The starting design is a 63-residue minibinder that lays two helices against its target, an acylphosphatase from Gemmatimonadota. All structures and binding outcomes here come from computation, not measurement.

Target sequence: MGAADVSTFHVRISGRVQGVGFRWFVREEARRLGLSGWVTNLPDGEVEVKAGGEGSSLERLRRALEVGPTGAEVHLVADVADDAKDSLPYPFAIRR

Starting binder: MSEEERREVARELEDEMLEVLREMRRRARGLRGASPEERRRYFDAAGRNFNFLRGIYRKLMAQ

Folding the sequences together gives this model.
């Protein structure tokens, strides 16, 4: 067995979170933390993030999502039920 | 990063910068009745958001 398995989280973020640089805020923070994954804007105005990596780094990313960049108003960071196991891109990327 | 990836990233960043400007326009209308302090606070924050994106863009274009 190698090192402990990579942890992941998958969330949807609601609030005033599009048009405020949120995706780029997430990308930059996740890359700084060494995380794999992606962020995308959803048609309903939410932002969706799936990330994988070291547990402490994921926790730091979650805290950053709860705050958002200056100008964002984050109302809720809600967990999403597990989806199909796809490989997460590395380094962390913005997805269309 | 490949050149194709660089161009795609640049276009996405340009689009996000434009979205920030469109949101600022929208908020300016909503803030017409707000205090000068509230208006300044919002536009300072929006300016920082735009400058954040522009900083990334400048680094990308310098590569």
């Amino acid at each position: 067995m190698g090192a402990a398995d990579v942890s992941t989280f998958h969330v949807r973020i609601s609030g005033r979170v599009q048009g405020v640089g949120f995706r780029w805020f997430v990308r930059e923070e996740a890359r700084r933390l060494g995380l794999s994954g992606w962020v995308t804007n959803l048609p309903d105005g939410e932002v969706e993030v799936k990330a994988g990596g070291e547990g402490s780094s994921l926790e730091r990313l979650r805290r950053a999502l709860e705050v958002g960049p200056t100008g964002a108003e984050v109302h809720l960071v809600a967990d999403v039920a597990d989806d199909a196991k796809d490989s997460l891109p590395y380094p962390f990327a913005i997805r269309r | 990063m490949s050149e194709e990836e660089r161009r795609e990233v640049a276009r996405e960043l340009e689009d996000e910068m434009l979205e920030v400007l469109r949101e600022m326009r929208r908020r300016a209308r909503g803030l017409r009745g707000a205090s000068p302090e509230e208006r300044r606070r919002y536009f300072d924050a929006a300016g920082r958001n735009f400058n954040f994106l522009r900083g990334i863009y400048r680094k990308l274009m310098a590569q």

On the binder's first helix, Val9 and Leu13 rest against target Trp24, and Val20 meets the target's own Val20. Between them, binder Glu16 forms a salt bridge with target Arg23 and a hydrogen bond to the backbone of Gly21. On the second helix, Ala45 and Asn49 contact target Thr70, while Phe52, Leu53 and Ile56 gather around target Trp24. Each mutant is made from, and compared with, the working design, meaning the best binder so far.

Q: What does Val20Ile do in the binder's first helix?

A: The modelled interface improves. Valine lies against target Val20, whereas isoleucine, one carbon larger, settles on neighboring Gly19 and may fill the space over this loop better. Elsewhere, binder Glu12 picks up target Arg27 and Ile94, while binder Phe52 loses its packing. Ile20 is carried forward.

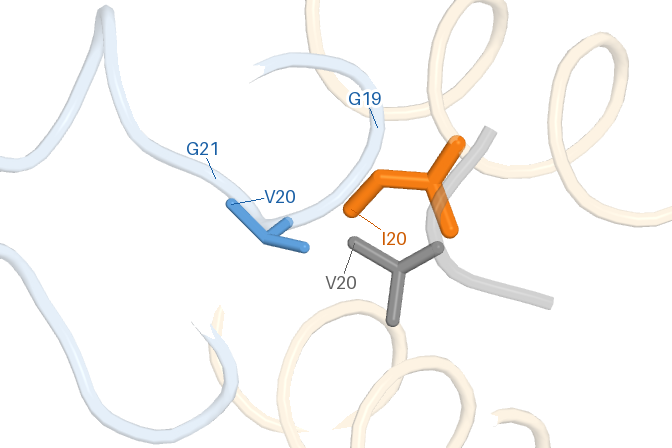
Val20Ile beside target Gly19, Val20 and Gly21, with the old side chain gray, the new one orange and target residues blue. Here and below, any dashes link polar atoms that lie close in one sampled model; the text goes by what most predictions agree on, which may be fewer bonds.

Q: How does Glu19Gln, next door on the helix, fare?

A: Predicted affinity decreases. Glutamate leans on target Arg23, but the similarly sized, neutral glutamine only grazes target Gly19, Arg23 and Asn41. Losing a negative charge near the arginine is the likely cost, and a new contact between binder Tyr42 and target Arg16 does not repay it.

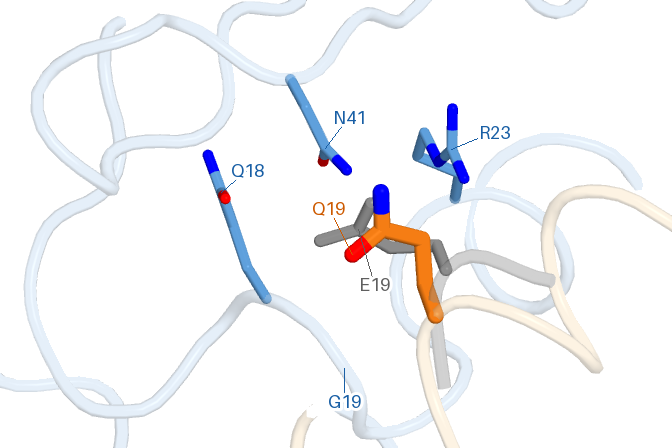
Glu19Gln with target Gln18, Gly19, Arg23 and Asn41.

Q: What happens with Ile20Ala?

A: This mutant is far inferior by the score. Isoleucine covers target Gly19, but with alanine the binder cannot be placed reliably, so there are no new contacts to read. The order of isoleucine, then valine, then alanine suggests that this spot rewards hydrophobic bulk.

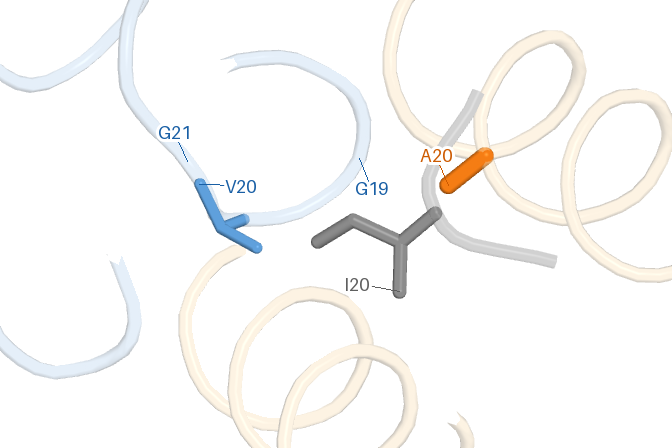
Ile20Ala next to target Gly19, Val20 and Gly21.

Q: And Glu12Gln, earlier in the first helix?

A: Predicted affinity is about the same. Glutamate's salt bridge with target Arg27 becomes a hydrogen bond, and the side chain still touches target Ile94, though it no longer bonds to that backbone. A neutral amide appears to be an adequate stand-in at this length. The working design keeps Glu12.

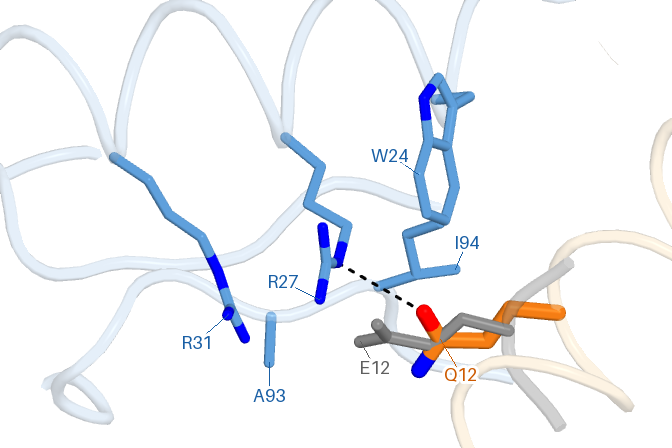
Glu12Gln among target residues including Trp24, Arg27 and Ile94.

Q: What about Glu12Asp at the same position?

A: The replacement is computed to be favorable. Aspartate, one carbon shorter, gives up the backbone hydrogen bond to target Ile94 but still packs there and still pairs with target Arg27. It adds contact with target Trp24 and a salt bridge to Arg96, so the shorter acid seems to place its charge better among the arginines. Asp12 joins the working design.

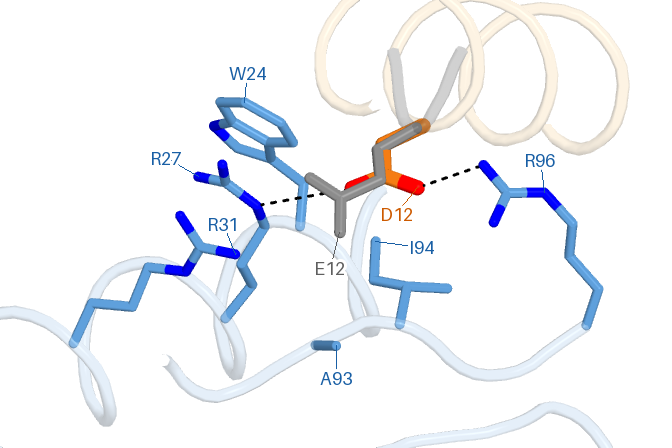
Glu12Asp with nearby target residues, including Trp24, Arg27, Ile94 and Arg96.

Q: How does Asp12Leu compare?

A: The modelled interface deteriorates sharply. Leucine branches much as aspartate does, but it is nonpolar. It holds on to target Ile94 while losing Trp24 and the salt bridges to Arg27 and Arg96, which probably leaves a greasy group where the target offers polar partners.

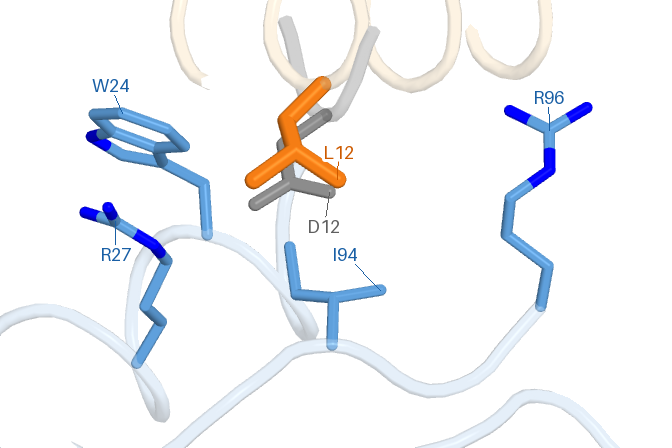
Asp12Leu facing target Trp24, Arg27, Ile94 and Arg96.

Q: What does Glu16Asp do in the middle of the first helix?

A: It is computed to be unfavorable. In the working design, Glu16 hydrogen bonds to the backbone of target Gly21, Phe22 and Arg23, where a loop turns into a helix. Exposed backbone NH groups at such a spot make a natural cradle for a carboxylate. Aspartate keeps the salt bridge to target Arg23 and bonds to Trp24, but loses those backbone bonds, apparently for lack of reach.

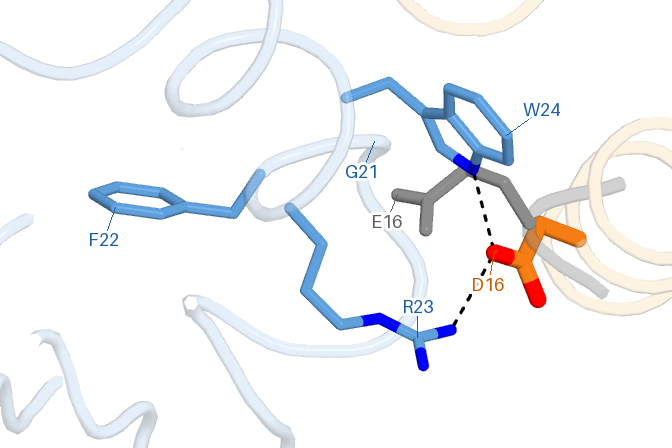
Glu16Asp at target Gly21, Phe22, Arg23 and Trp24.

Q: What comes of Glu19Asp + Ala45Thr, one replacement on each helix?

A: Predicted affinity increases. Glu19 only brushes the target in the current model, whereas Asp19 makes a salt bridge with target Arg23 and a hydrogen bond to Asn41. Binder Thr45 sits on target Thr70, as alanine does. The contacts change more at position 19, but neither replacement is tested alone, so the credit belongs to the pair. Both are kept.

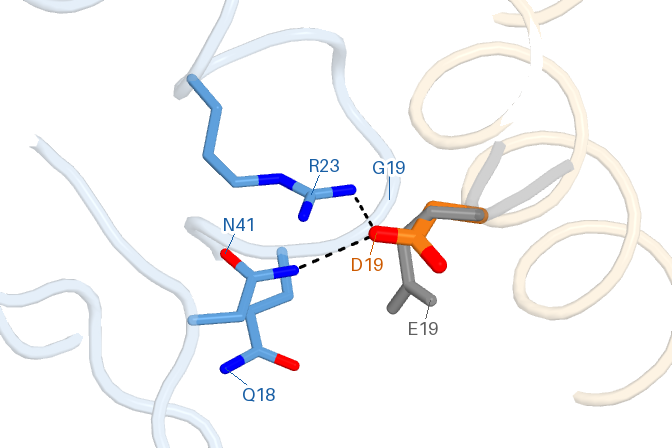
Glu19Asp alongside target Gln18, Gly19, Arg23 and Asn41.

Q: How does the first helix take Asp15Glu?

A: The modelled interface is essentially as good as before. Either acid forms a salt bridge with target Arg96, and the longer glutamate also lies against it. Arginine is long and flexible, which may let it meet both. Asp15 stays.

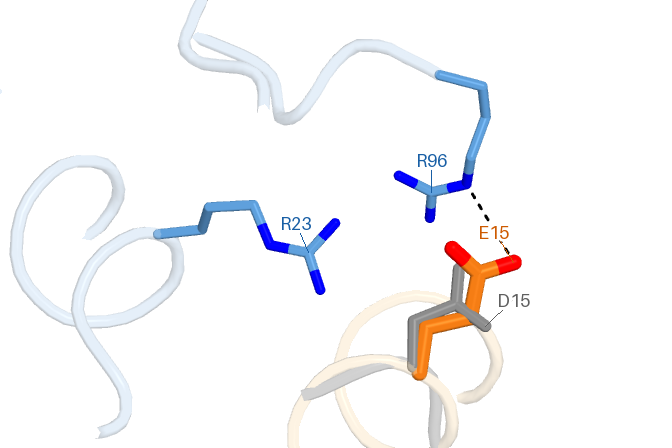
Asp15Glu with target Arg23 and Arg96.

Q: What is the effect of Asp12His?

A: Predicted affinity decreases steeply. Asp12 now touches target Trp24 and Ile94 and pairs with Arg96, and histidine retains only the Ile94 contact. Since glutamine can stand in for glutamate here, lost charge may not be the whole story. The rigid ring probably also fits poorly.

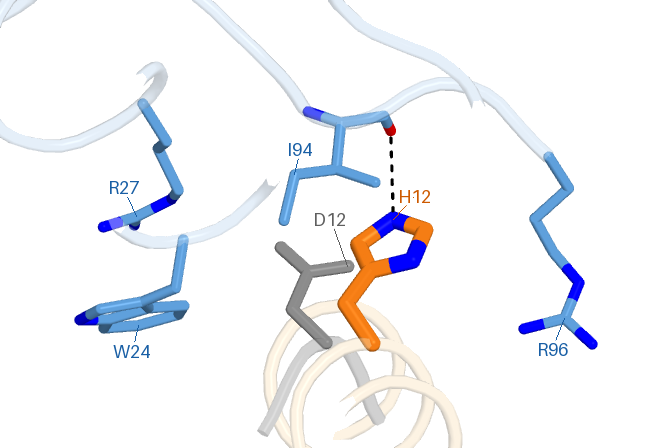
Asp12His amid target Trp24, Arg27, Ile94 and Arg96.

Q: Where does Val9Ile, near the start of the first helix, land?

A: It is about level by the score. Both of these branched, hydrophobic side chains rest on target Trp24, and the extra carbon finds no new partner. Val9 remains in the working design.

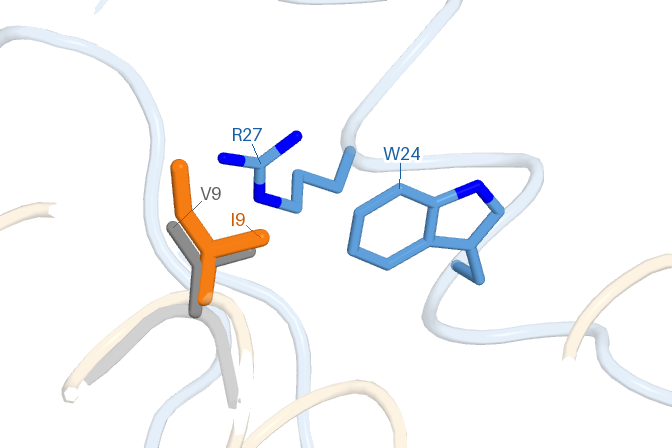
Val9Ile near target Trp24 and Arg27.

Q: What follows from Glu16Tyr?

A: The replacement is computed to be highly unfavorable. Glutamate pairs with target Arg23 and bonds to the backbone of Arg23 and Trp24, while the tyrosine mutant yields no trustworthy arrangement of the complex. A large, neutral ring presumably cannot occupy a niche that suits a slender acid.

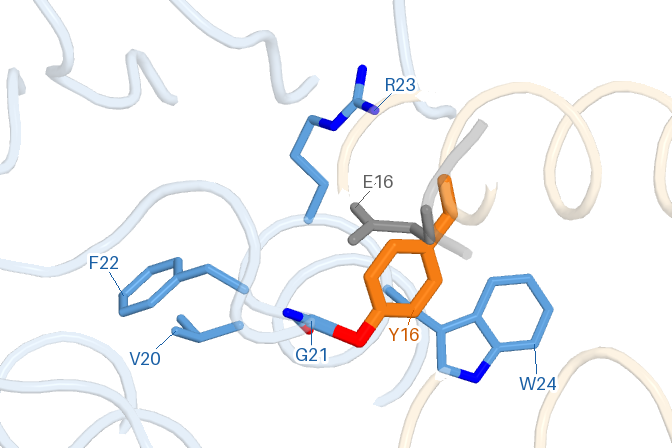
Glu16Tyr with the target stretch from Val20 to Trp24.

Q: How about Asp19Trp + Asn49Tyr, on the first and second helices?

A: By the score, the pair is greatly inferior. In the working design, Asp19 engages target Arg23 and Asn41, and Asn49 hydrogen bonds to the backbone of target Val20 and Thr70. With aromatics in place of these small polar residues, the binder's position becomes uncertain. Crowding is plausible, but either replacement, or both, could be responsible.

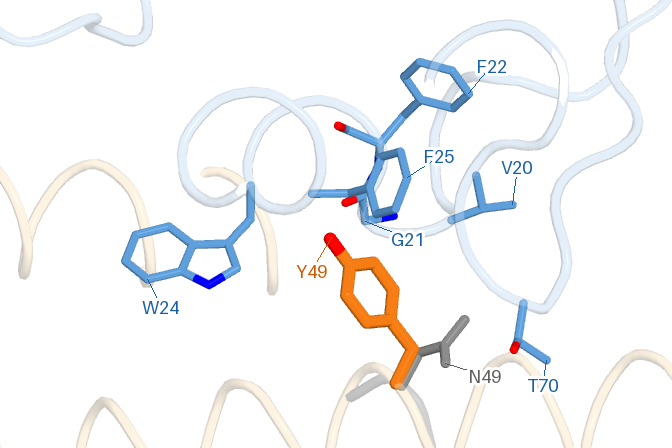
Asn49Tyr laid onto the earlier design's pose, with target residues including Val20, Trp24 and Thr70.

Q: What do Glu8Tyr + Asp19Asn do together on the first helix?

A: The modelled interface deteriorates severely. Tyr8 lies against target Arg96, which Glu8 hardly reaches, but neutral Asn19 loses aspartate's links to target Arg23 and Asn41 and finds no lasting substitute. The whole binder shifts, and its Asp12 leaves target Ile94 and pairs with Arg23. A need for charge at position 19 would agree with Glu19Gln, though the tyrosine's share cannot be separated out.

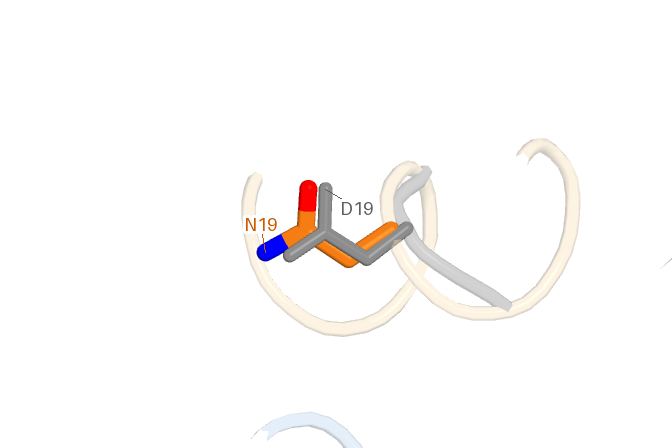
Asp19Asn, with the old binder laid onto the new pose and no target residue close enough to draw.

Q: How does Asp12Leu behave now that the binder carries Asp19 and Thr45?

A: Again, predicted affinity decreases by a wide margin. Leucine touches target Arg96 as well as Ile94 this time, but aspartate's salt bridge and its contact with target Trp24 are gone. Simply lying against the arginine seems a poor substitute for a polar interaction.

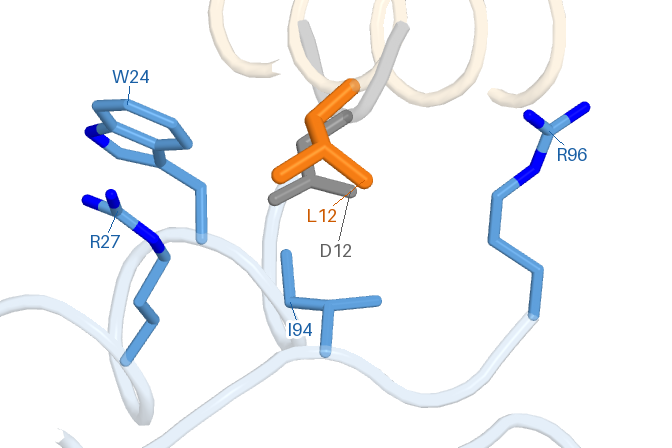
Asp12Leu in the binder carrying Asp19 and Thr45, beside target Trp24, Arg27, Ile94 and Arg96.

Q: What does Gly30Glu do at the far end of the first helix?

A: This mutant is superior by the score. Glycine has no consistent contact with the target, and glutamate only skims target Arg16, so the contacts explain little. The acid may ease repulsion between that arginine and nearby binder arginines, and glutamate also favors a helix more than glycine does. Glu30 is carried forward.

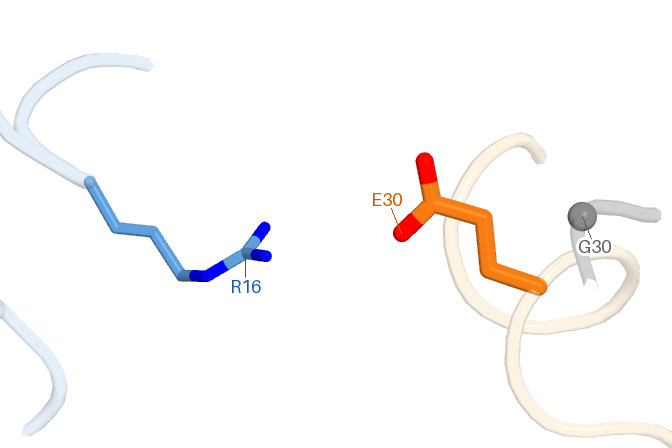
Gly30Glu and target Arg16.

Q: With Glu30 in the binder, what does Glu16Asp do?

A: The modelled interface deteriorates. Aspartate preserves the salt bridge to target Arg23 and bonds to the backbone of Trp24, but loses glutamate's backbone bonds to target Phe22 and Arg23 and its packing against Gly21 and Trp24. As before, the shorter acid seems unable to sit as deeply.

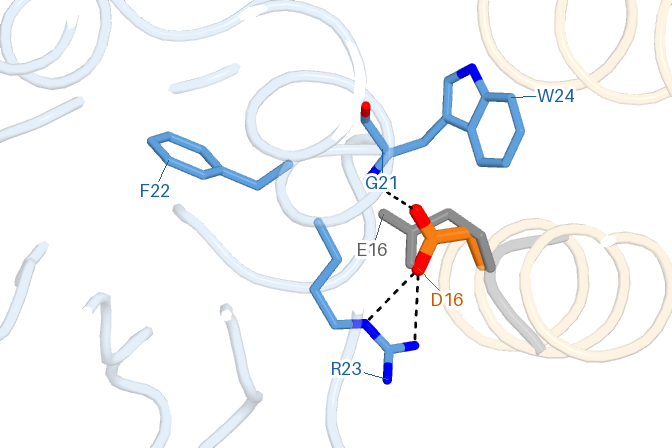
Glu16Asp in the binder carrying Glu30, with target Gly21 through Trp24.

Q: What results from Glu23Asp, also on the first helix?

A: Predicted affinity hardly moves. Both acids lie against target Gly19, so this contact appears indifferent to a one-carbon change in length. The binder keeps Glu23.

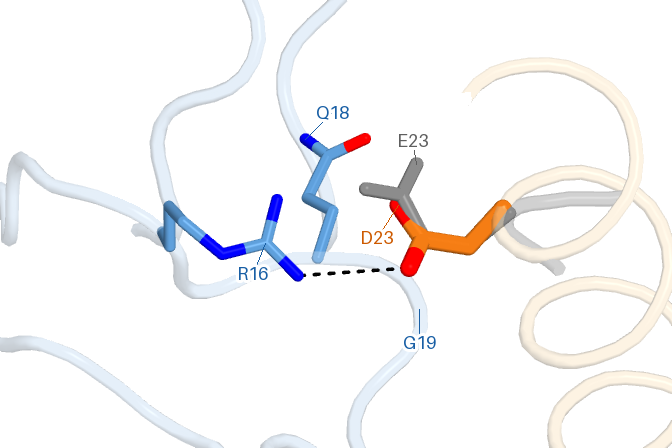
Glu23Asp near target Arg16, Gln18 and Gly19.

The best design overall carries Glu12Asp + Glu19Asp + Val20Ile + Gly30Glu + Ala45Thr. It is far superior to the starting design by the score, and its interface is predicted with confidence.

Final binder: MSEEERREVARDLEDEMLDILREMRRRARELRGASPEERRRYFDTAGRNFNFLRGIYRKLMAQ

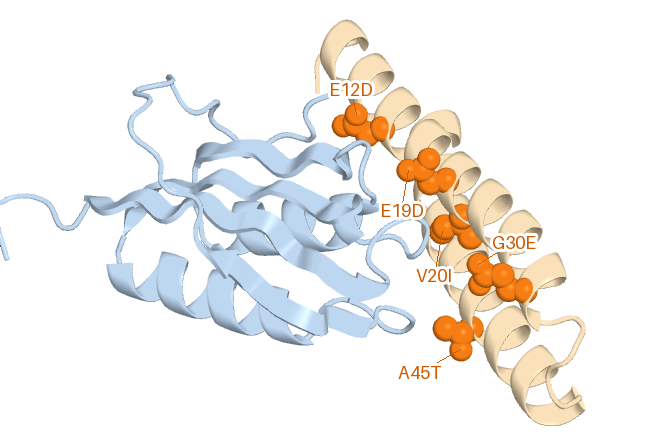
The whole final complex, with the target pale blue, the binder pale orange and side chains that differ from the start as orange spheres.

The predictions favor a binder that presents a row of acids to this arginine-rich surface, each of a suitable length. Binder position 16 prefers glutamate, which reaches the target backbone around Phe22 and Arg23. Position 12 does best with aspartate, beside target Ile94 and Arg96. Position 19 favors an acid near target Arg23, with aspartate coming out ahead when paired with binder Thr45. Either acid serves at positions 15 and 23, and glutamate outdoes glycine at 30.

Around those charges, the favored models cover target Trp24 with hydrophobic side chains at binder positions 9, 13, 53 and 56, put isoleucine at 20, and meet target Thr70 with binder Thr45 and Asn49. The predictions argue against leucine or histidine at binder position 12, a shorter acid or tyrosine at 16, a neutral residue at 19, alanine at 20, and bulky aromatics at 19 and 49 together.